The starting design is a helical minibinder of 71 residues that lays its first and third helices against a bacterial Cys-tRNA(Pro)/Cys-tRNA(Cys) deacylase.

Target: MEFKNNVTRLLNSKKIPYRIHTYDYDAGIHSATEVAEAIGLPPAQVFKTLVVLADQPNHKPMLVVVPGPETLDLKALARAVGIKRARMASHDQAEALTGLQTGGISPLALINRGFSVYLDHRALAFETIAVSAGQRGANVELPVQALIKLVGARVIRL

Starting design: SRDEELLGEISRQVFEFLKQPGMLERIDAQVEETARFLRRKGASRELIRRFLRNMRRRKRILEEIDEAERR

The structures, like every gain or loss in binding described here, are computed predictions that no experiment has checked.

On binder helix 1, Phe15 sits among the target's Ala44, Pro67, Arg122, Ala125 and Phe126, with Ser11, Val14 and Leu18 docked alongside. On helix 3, Arg58, Ile61 and Leu62 gather around target Leu124, while Arg50 pairs with target Glu127. Each step makes one substitution in the parent, meaning the best design so far.

The first step, p.Leu7Arg, is predicted to impair binding. Leu7 on helix 1 rests against target Glu127. Arginine might seem a natural partner for that acid, but it finds no lasting contact, and binder Arg58 also loses its hydrogen bond to the backbone of target Phe126.

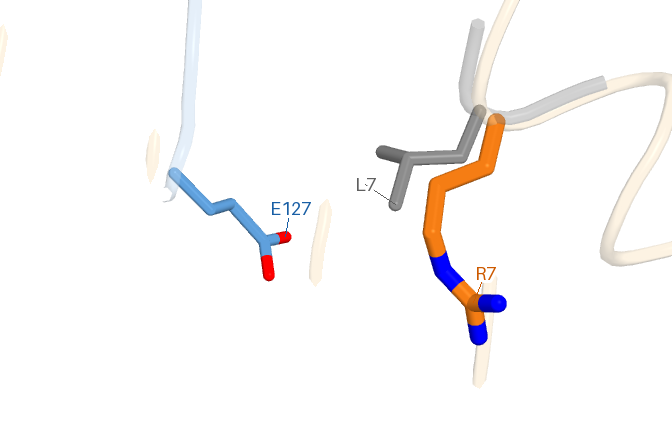
The p.Leu7Arg substitution beside target Glu127, with the old side chain gray, the new one orange and the target blue. Throughout, dashed lines are the polar contacts of just the one model drawn; the text follows the consensus of the predictions, so the two can differ.

With p.Ile65Leu, the design is predicted to bind worse. Ile65, late in helix 3, touches target Val155, whereas leucine meets the next residue of that strand, Ile156. The two side chains are the same size, so the cost probably comes from where they branch.

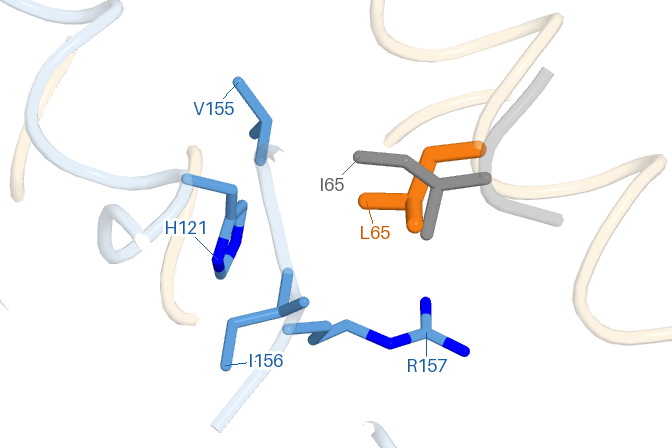
The p.Ile65Leu substitution with target His121, Val155, Ile156 and Arg157.

One turn back along the helix, p.Ile61Ala is predicted to be very harmful. Ile61 spans target Leu124 and Val155, and without it the binder cannot be placed reliably. A methyl group is presumably too short to join those hydrophobic residues.

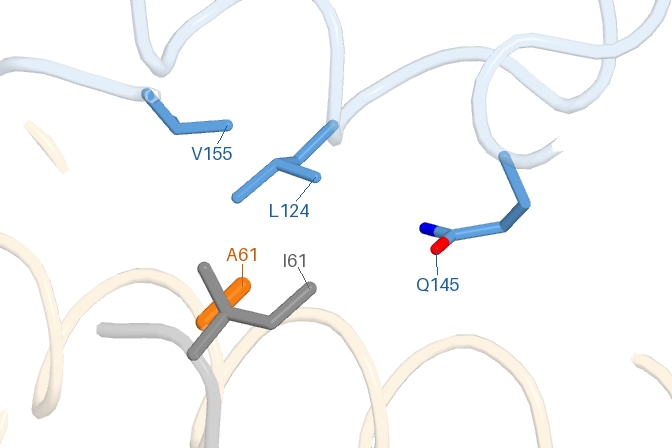
The p.Ile61Ala variant laid onto the parent's pose, with target Leu124, Gln145 and Val155.

On helix 1, p.Ser11Tyr is predicted to impair binding severely. The serine hydrogen-bonds to the backbone of target Ala125 and lies against Phe126, while the tyrosine variant has no convincing docked position. So close an approach likely leaves no room for a ring.

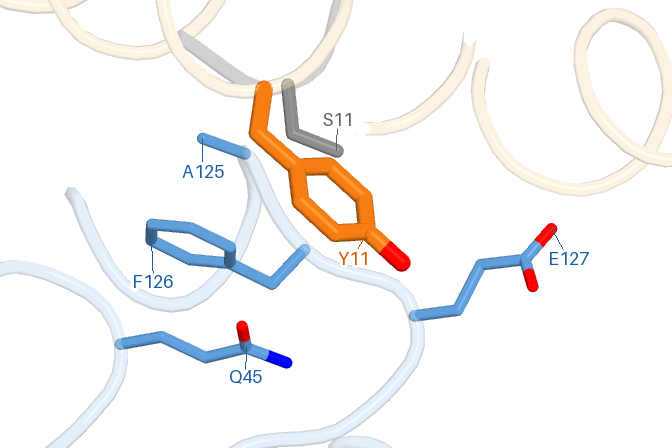
The p.Ser11Tyr substitution with target Gln45, Ala125, Phe126 and Glu127.

Next, p.Arg50His is predicted to be harmful. Histidine still touches target Glu127, but offers a hydrogen bond where arginine makes a salt bridge. Binder Arg58 takes up a salt bridge to that glutamate, apparently without making up the difference. The starting design remains the parent.

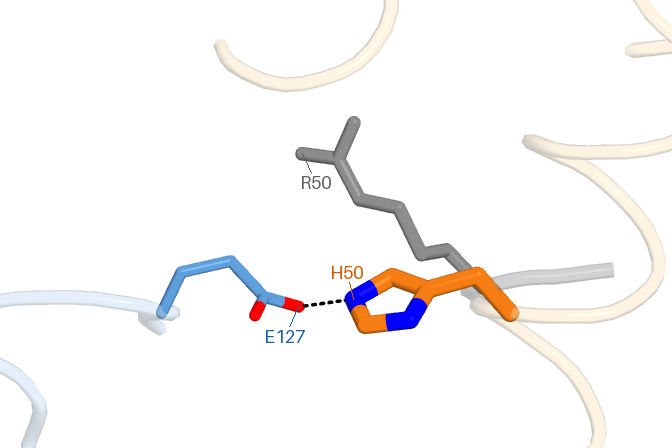
The p.Arg50His substitution with target Glu127.

The substitution p.Phe15Tyr is predicted to improve binding and is carried forward. The ring keeps all of phenylalanine's neighbors, and the added hydroxyl hydrogen-bonds to Glu70 in a target loop. Gaining a polar link while preserving the ring's packing plausibly explains the benefit, even though binder Lys19 lets go of target Arg122.

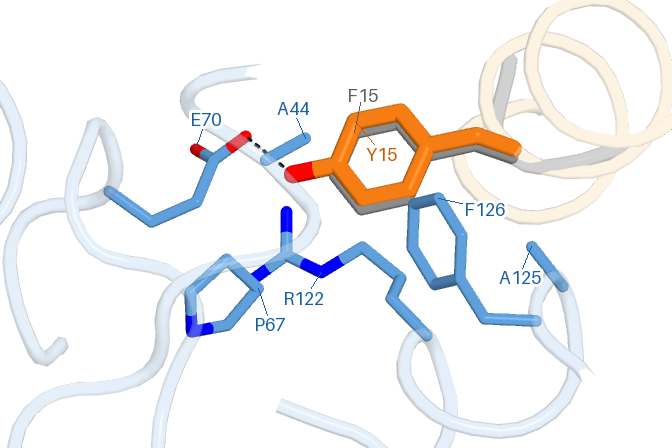
The p.Phe15Tyr substitution among target Ala44, Pro67, Glu70, Arg122, Ala125 and Phe126.

On that parent, p.Arg58Ala is predicted to improve binding greatly. Alanine gives up arginine's hydrogen bond to the backbone of target Leu124 but still packs against that residue, and binder Lys19 gains a salt bridge to target Glu70. Perhaps a long, charged chain crowds this spot, and a small helix-forming residue lets the binder settle. The parent now carries Tyr15 and Ala58.

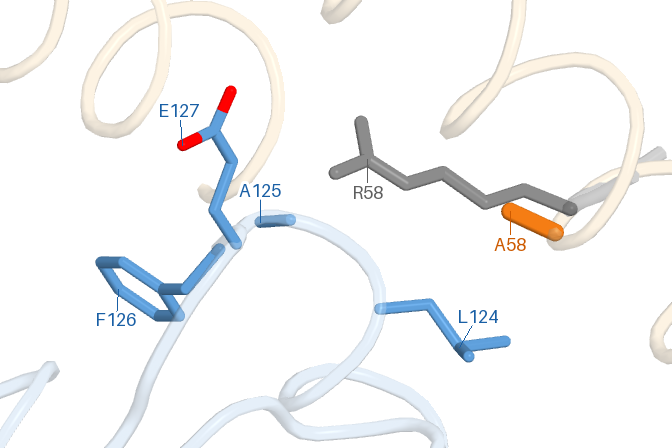
The p.Arg58Ala substitution with target Leu124, Ala125, Phe126 and Glu127.

The following step, p.Arg12Leu, is predicted to be harmless but brings no gain. Arg12 has no regular partner on the target. Leucine reaches target Pro42 and Phe126, while binder Tyr15 loses touch with target Ala125, and these changes may cancel. The parent keeps its arginine.

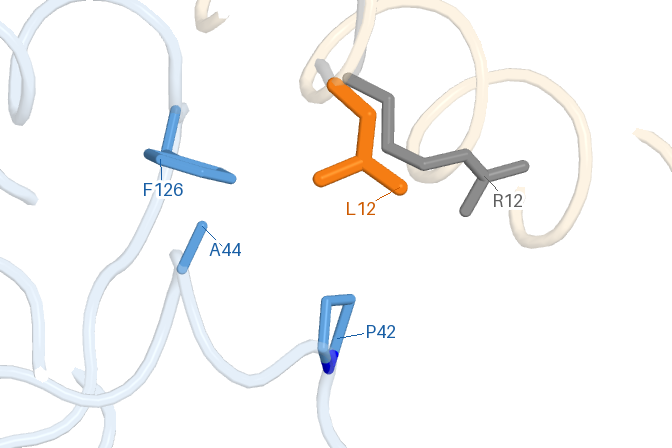
The p.Arg12Leu substitution with target Pro42, Ala44 and Phe126.

With p.Ile65Val, predicted binding is about the same, and Ile65 stays. In this parent the isoleucine covers target Val155, Ile156 and Arg157, whereas valine touches only Val155. Given the earlier leucine result, this suggests that Val155 is the contact that matters, and that a beta-branched side chain holds it.

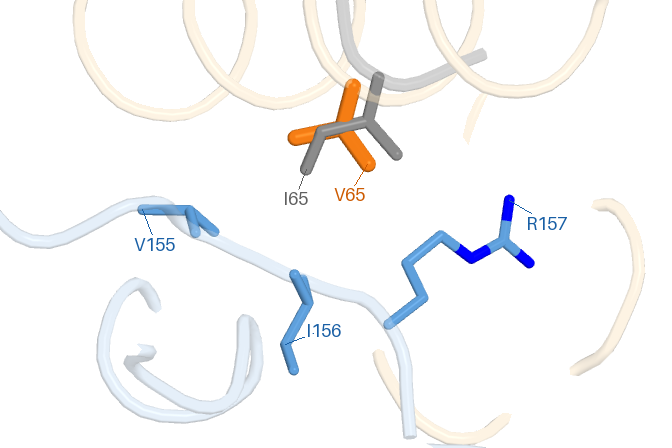
The p.Ile65Val substitution with target Val155, Ile156 and Arg157.

The substitution p.Ile48Val is predicted to be neutral and is not kept. Neither side chain engages the target from this part of helix 3, so the interface has little to lose from the trimming.

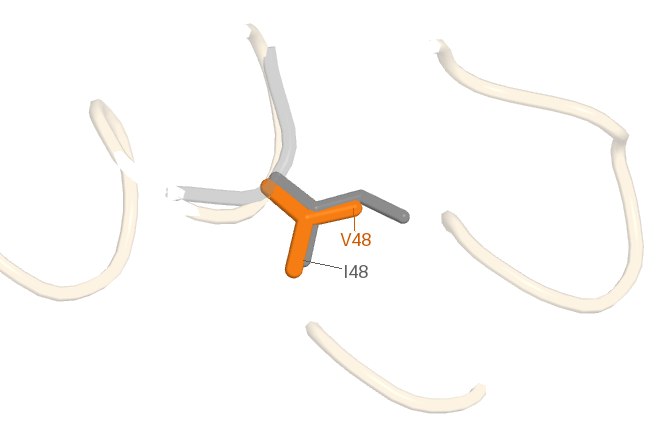
The p.Ile48Val substitution, with no target residue near enough to draw.

Back on helix 1, p.Tyr15Gln is predicted to bind far worse. Glutamine hydrogen-bonds to the backbone of target Arg122, but loses Ala44, Pro67 and the link to Glu70. Binder Ser11 also drops its hydrogen bond to target Ala125. A slim, flexible amide seems unable to fill the space the ring occupies.

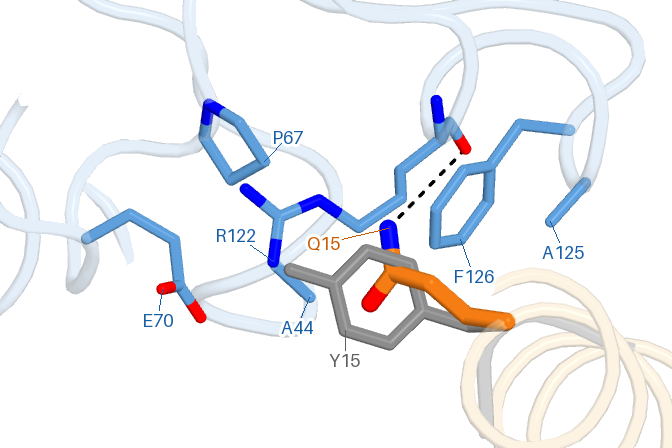
The p.Tyr15Gln substitution among target Ala44, Pro67, Glu70, Arg122, Ala125 and Phe126.

At the same position, p.Tyr15Asp is predicted to be very harmful. Aspartate only grazes the pocket that tyrosine fills, and binder Ser11 and Leu18 both lose their hydrogen bonds to the target. A short, charged group is probably a poor match for a largely nonpolar site with target Glu70 nearby.

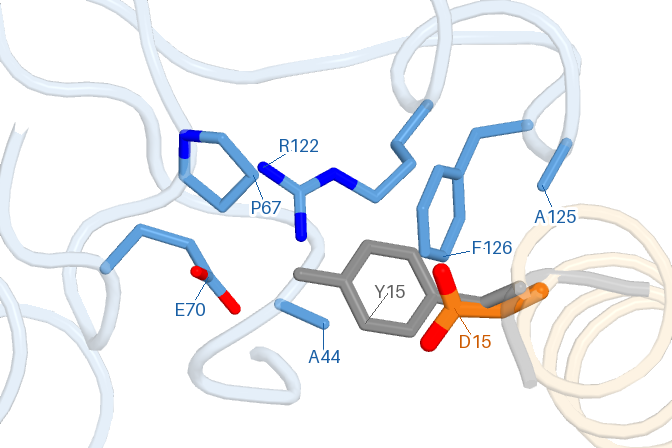
The p.Tyr15Asp substitution among target Ala44, Pro67, Glu70, Arg122, Ala125 and Phe126.

Near the binder's N terminus, p.Glu4Asp leaves predicted binding essentially unchanged. Neither acid makes a persistent contact with the target. A salt bridge appears far away, between binder Asp66 and target Arg157, with no evident benefit, and the parent stands.

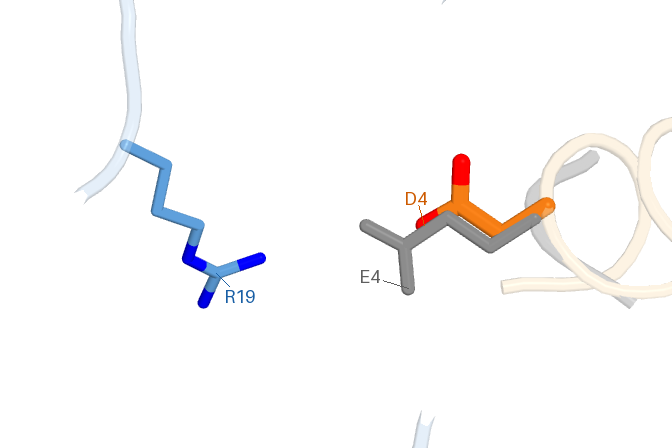
The p.Glu4Asp substitution with target Arg19.

Toward the other end, p.Asp66Trp is predicted to impair binding sharply. Asp66 has no stable target contact in the parent, yet the tryptophan variant yields no trustworthy model of the complex. The contacts do not explain this result.

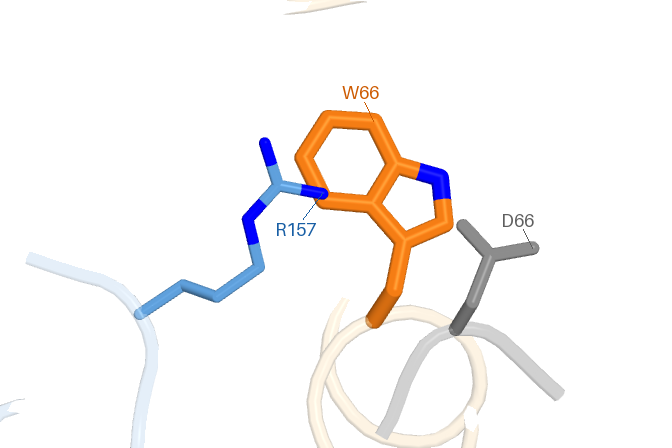
The p.Asp66Trp variant laid onto the parent's pose, with target Arg157.

The p.Leu18Phe variant is predicted to bind worse. Like leucine, phenylalanine lies against target Arg122, Leu124 and Ala125, and its backbone still hydrogen-bonds to His121. Binder Asn54 gains a hydrogen bond to the backbone of target Leu124, but Tyr15 comes away from target Ala125. The larger ring may be disturbing its neighbor's fit.

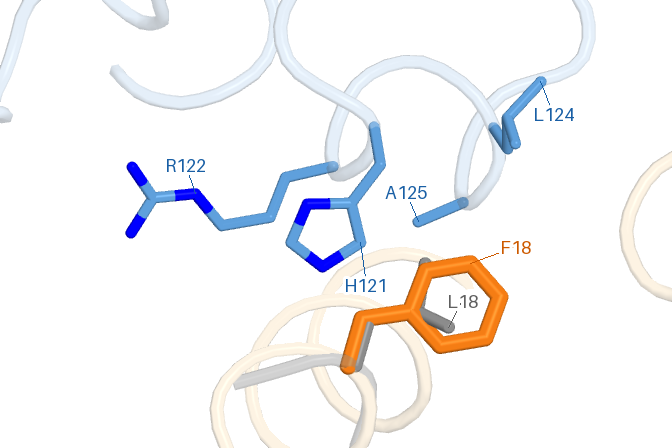
The p.Leu18Phe substitution with target His121, Arg122, Leu124 and Ala125.

The reversion p.Tyr15Phe is predicted to be very harmful. It removes the hydroxyl that bonds to target Glu70, and the binder's placement becomes uncertain. Phenylalanine docks in the starting design, where Arg58 is present, so the binder appears to depend more on that hydroxyl once position 58 is alanine.

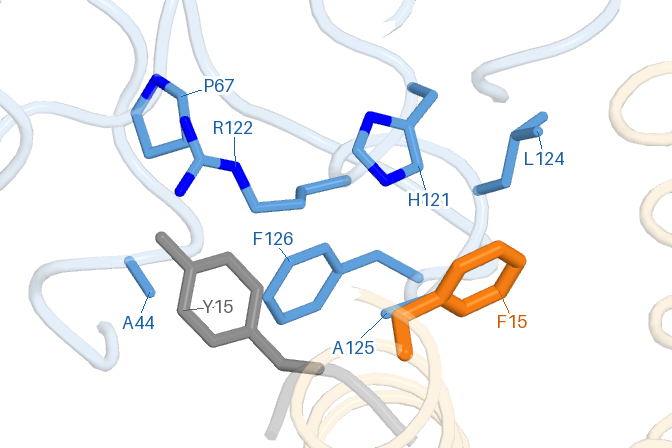
The p.Tyr15Phe variant laid onto the parent's pose, with target Ala44, Pro67, His121, Arg122, Leu124, Ala125 and Phe126.

With p.Tyr15Trp, the design is predicted to bind much worse. The indole packs against the same target residues as tyrosine, but makes no hydrogen bond to Glu70, and binder Lys19 loses its salt bridge to that acid too. A new pairing of binder Asp66 with target Arg157 does not compensate. Aromatic packing alone seems insufficient here.

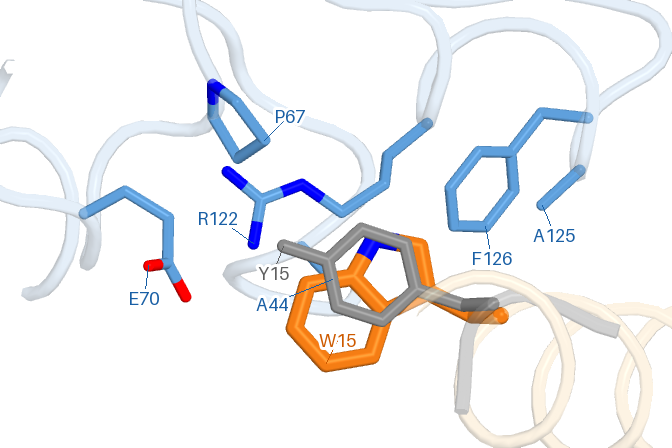
The p.Tyr15Trp substitution among target Ala44, Pro67, Glu70, Arg122, Ala125 and Phe126.

The best design overall carries p.Phe15Tyr and p.Arg58Ala. It is predicted to bind far better than the starting design, and its interface is modelled with confidence.

Final design: SRDEELLGEISRQVYEFLKQPGMLERIDAQVEETARFLRRKGASRELIRRFLRNMRRAKRILEEIDEAERR

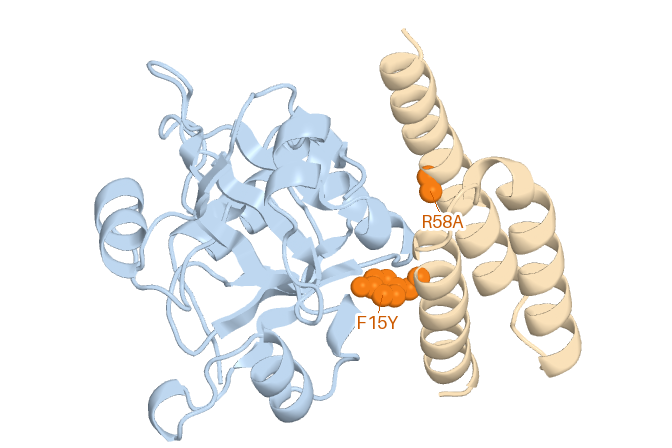
The whole final complex, with the target pale blue, the binder pale orange and the side chains that differ from the start as orange spheres.

Against this target, the predictions favor two helices closing around the stretch from His121 to Glu127. On binder helix 1, they favor tyrosine at 15, whose ring fills the pocket while its hydroxyl joins Lys19 at target Glu70. Around it they prefer a small hydrogen-bonding serine at 11 and leucines at 7 and 18. On helix 3, they favor arginine at 50 for target Glu127, alanine at 58 (in company with Tyr15) and isoleucine at 61 for target Leu124, and isoleucine or valine at 65 for target Val155.

Binder positions 4, 12 and 48 tolerate the substitutions tried without predicted gain. The predictions argue against replacing Tyr15, even with another aromatic, and against shrinking Ile61. They also disfavor arginine at 7, histidine at 50, leucine at 65, and bulky rings at 11, 18 or 66.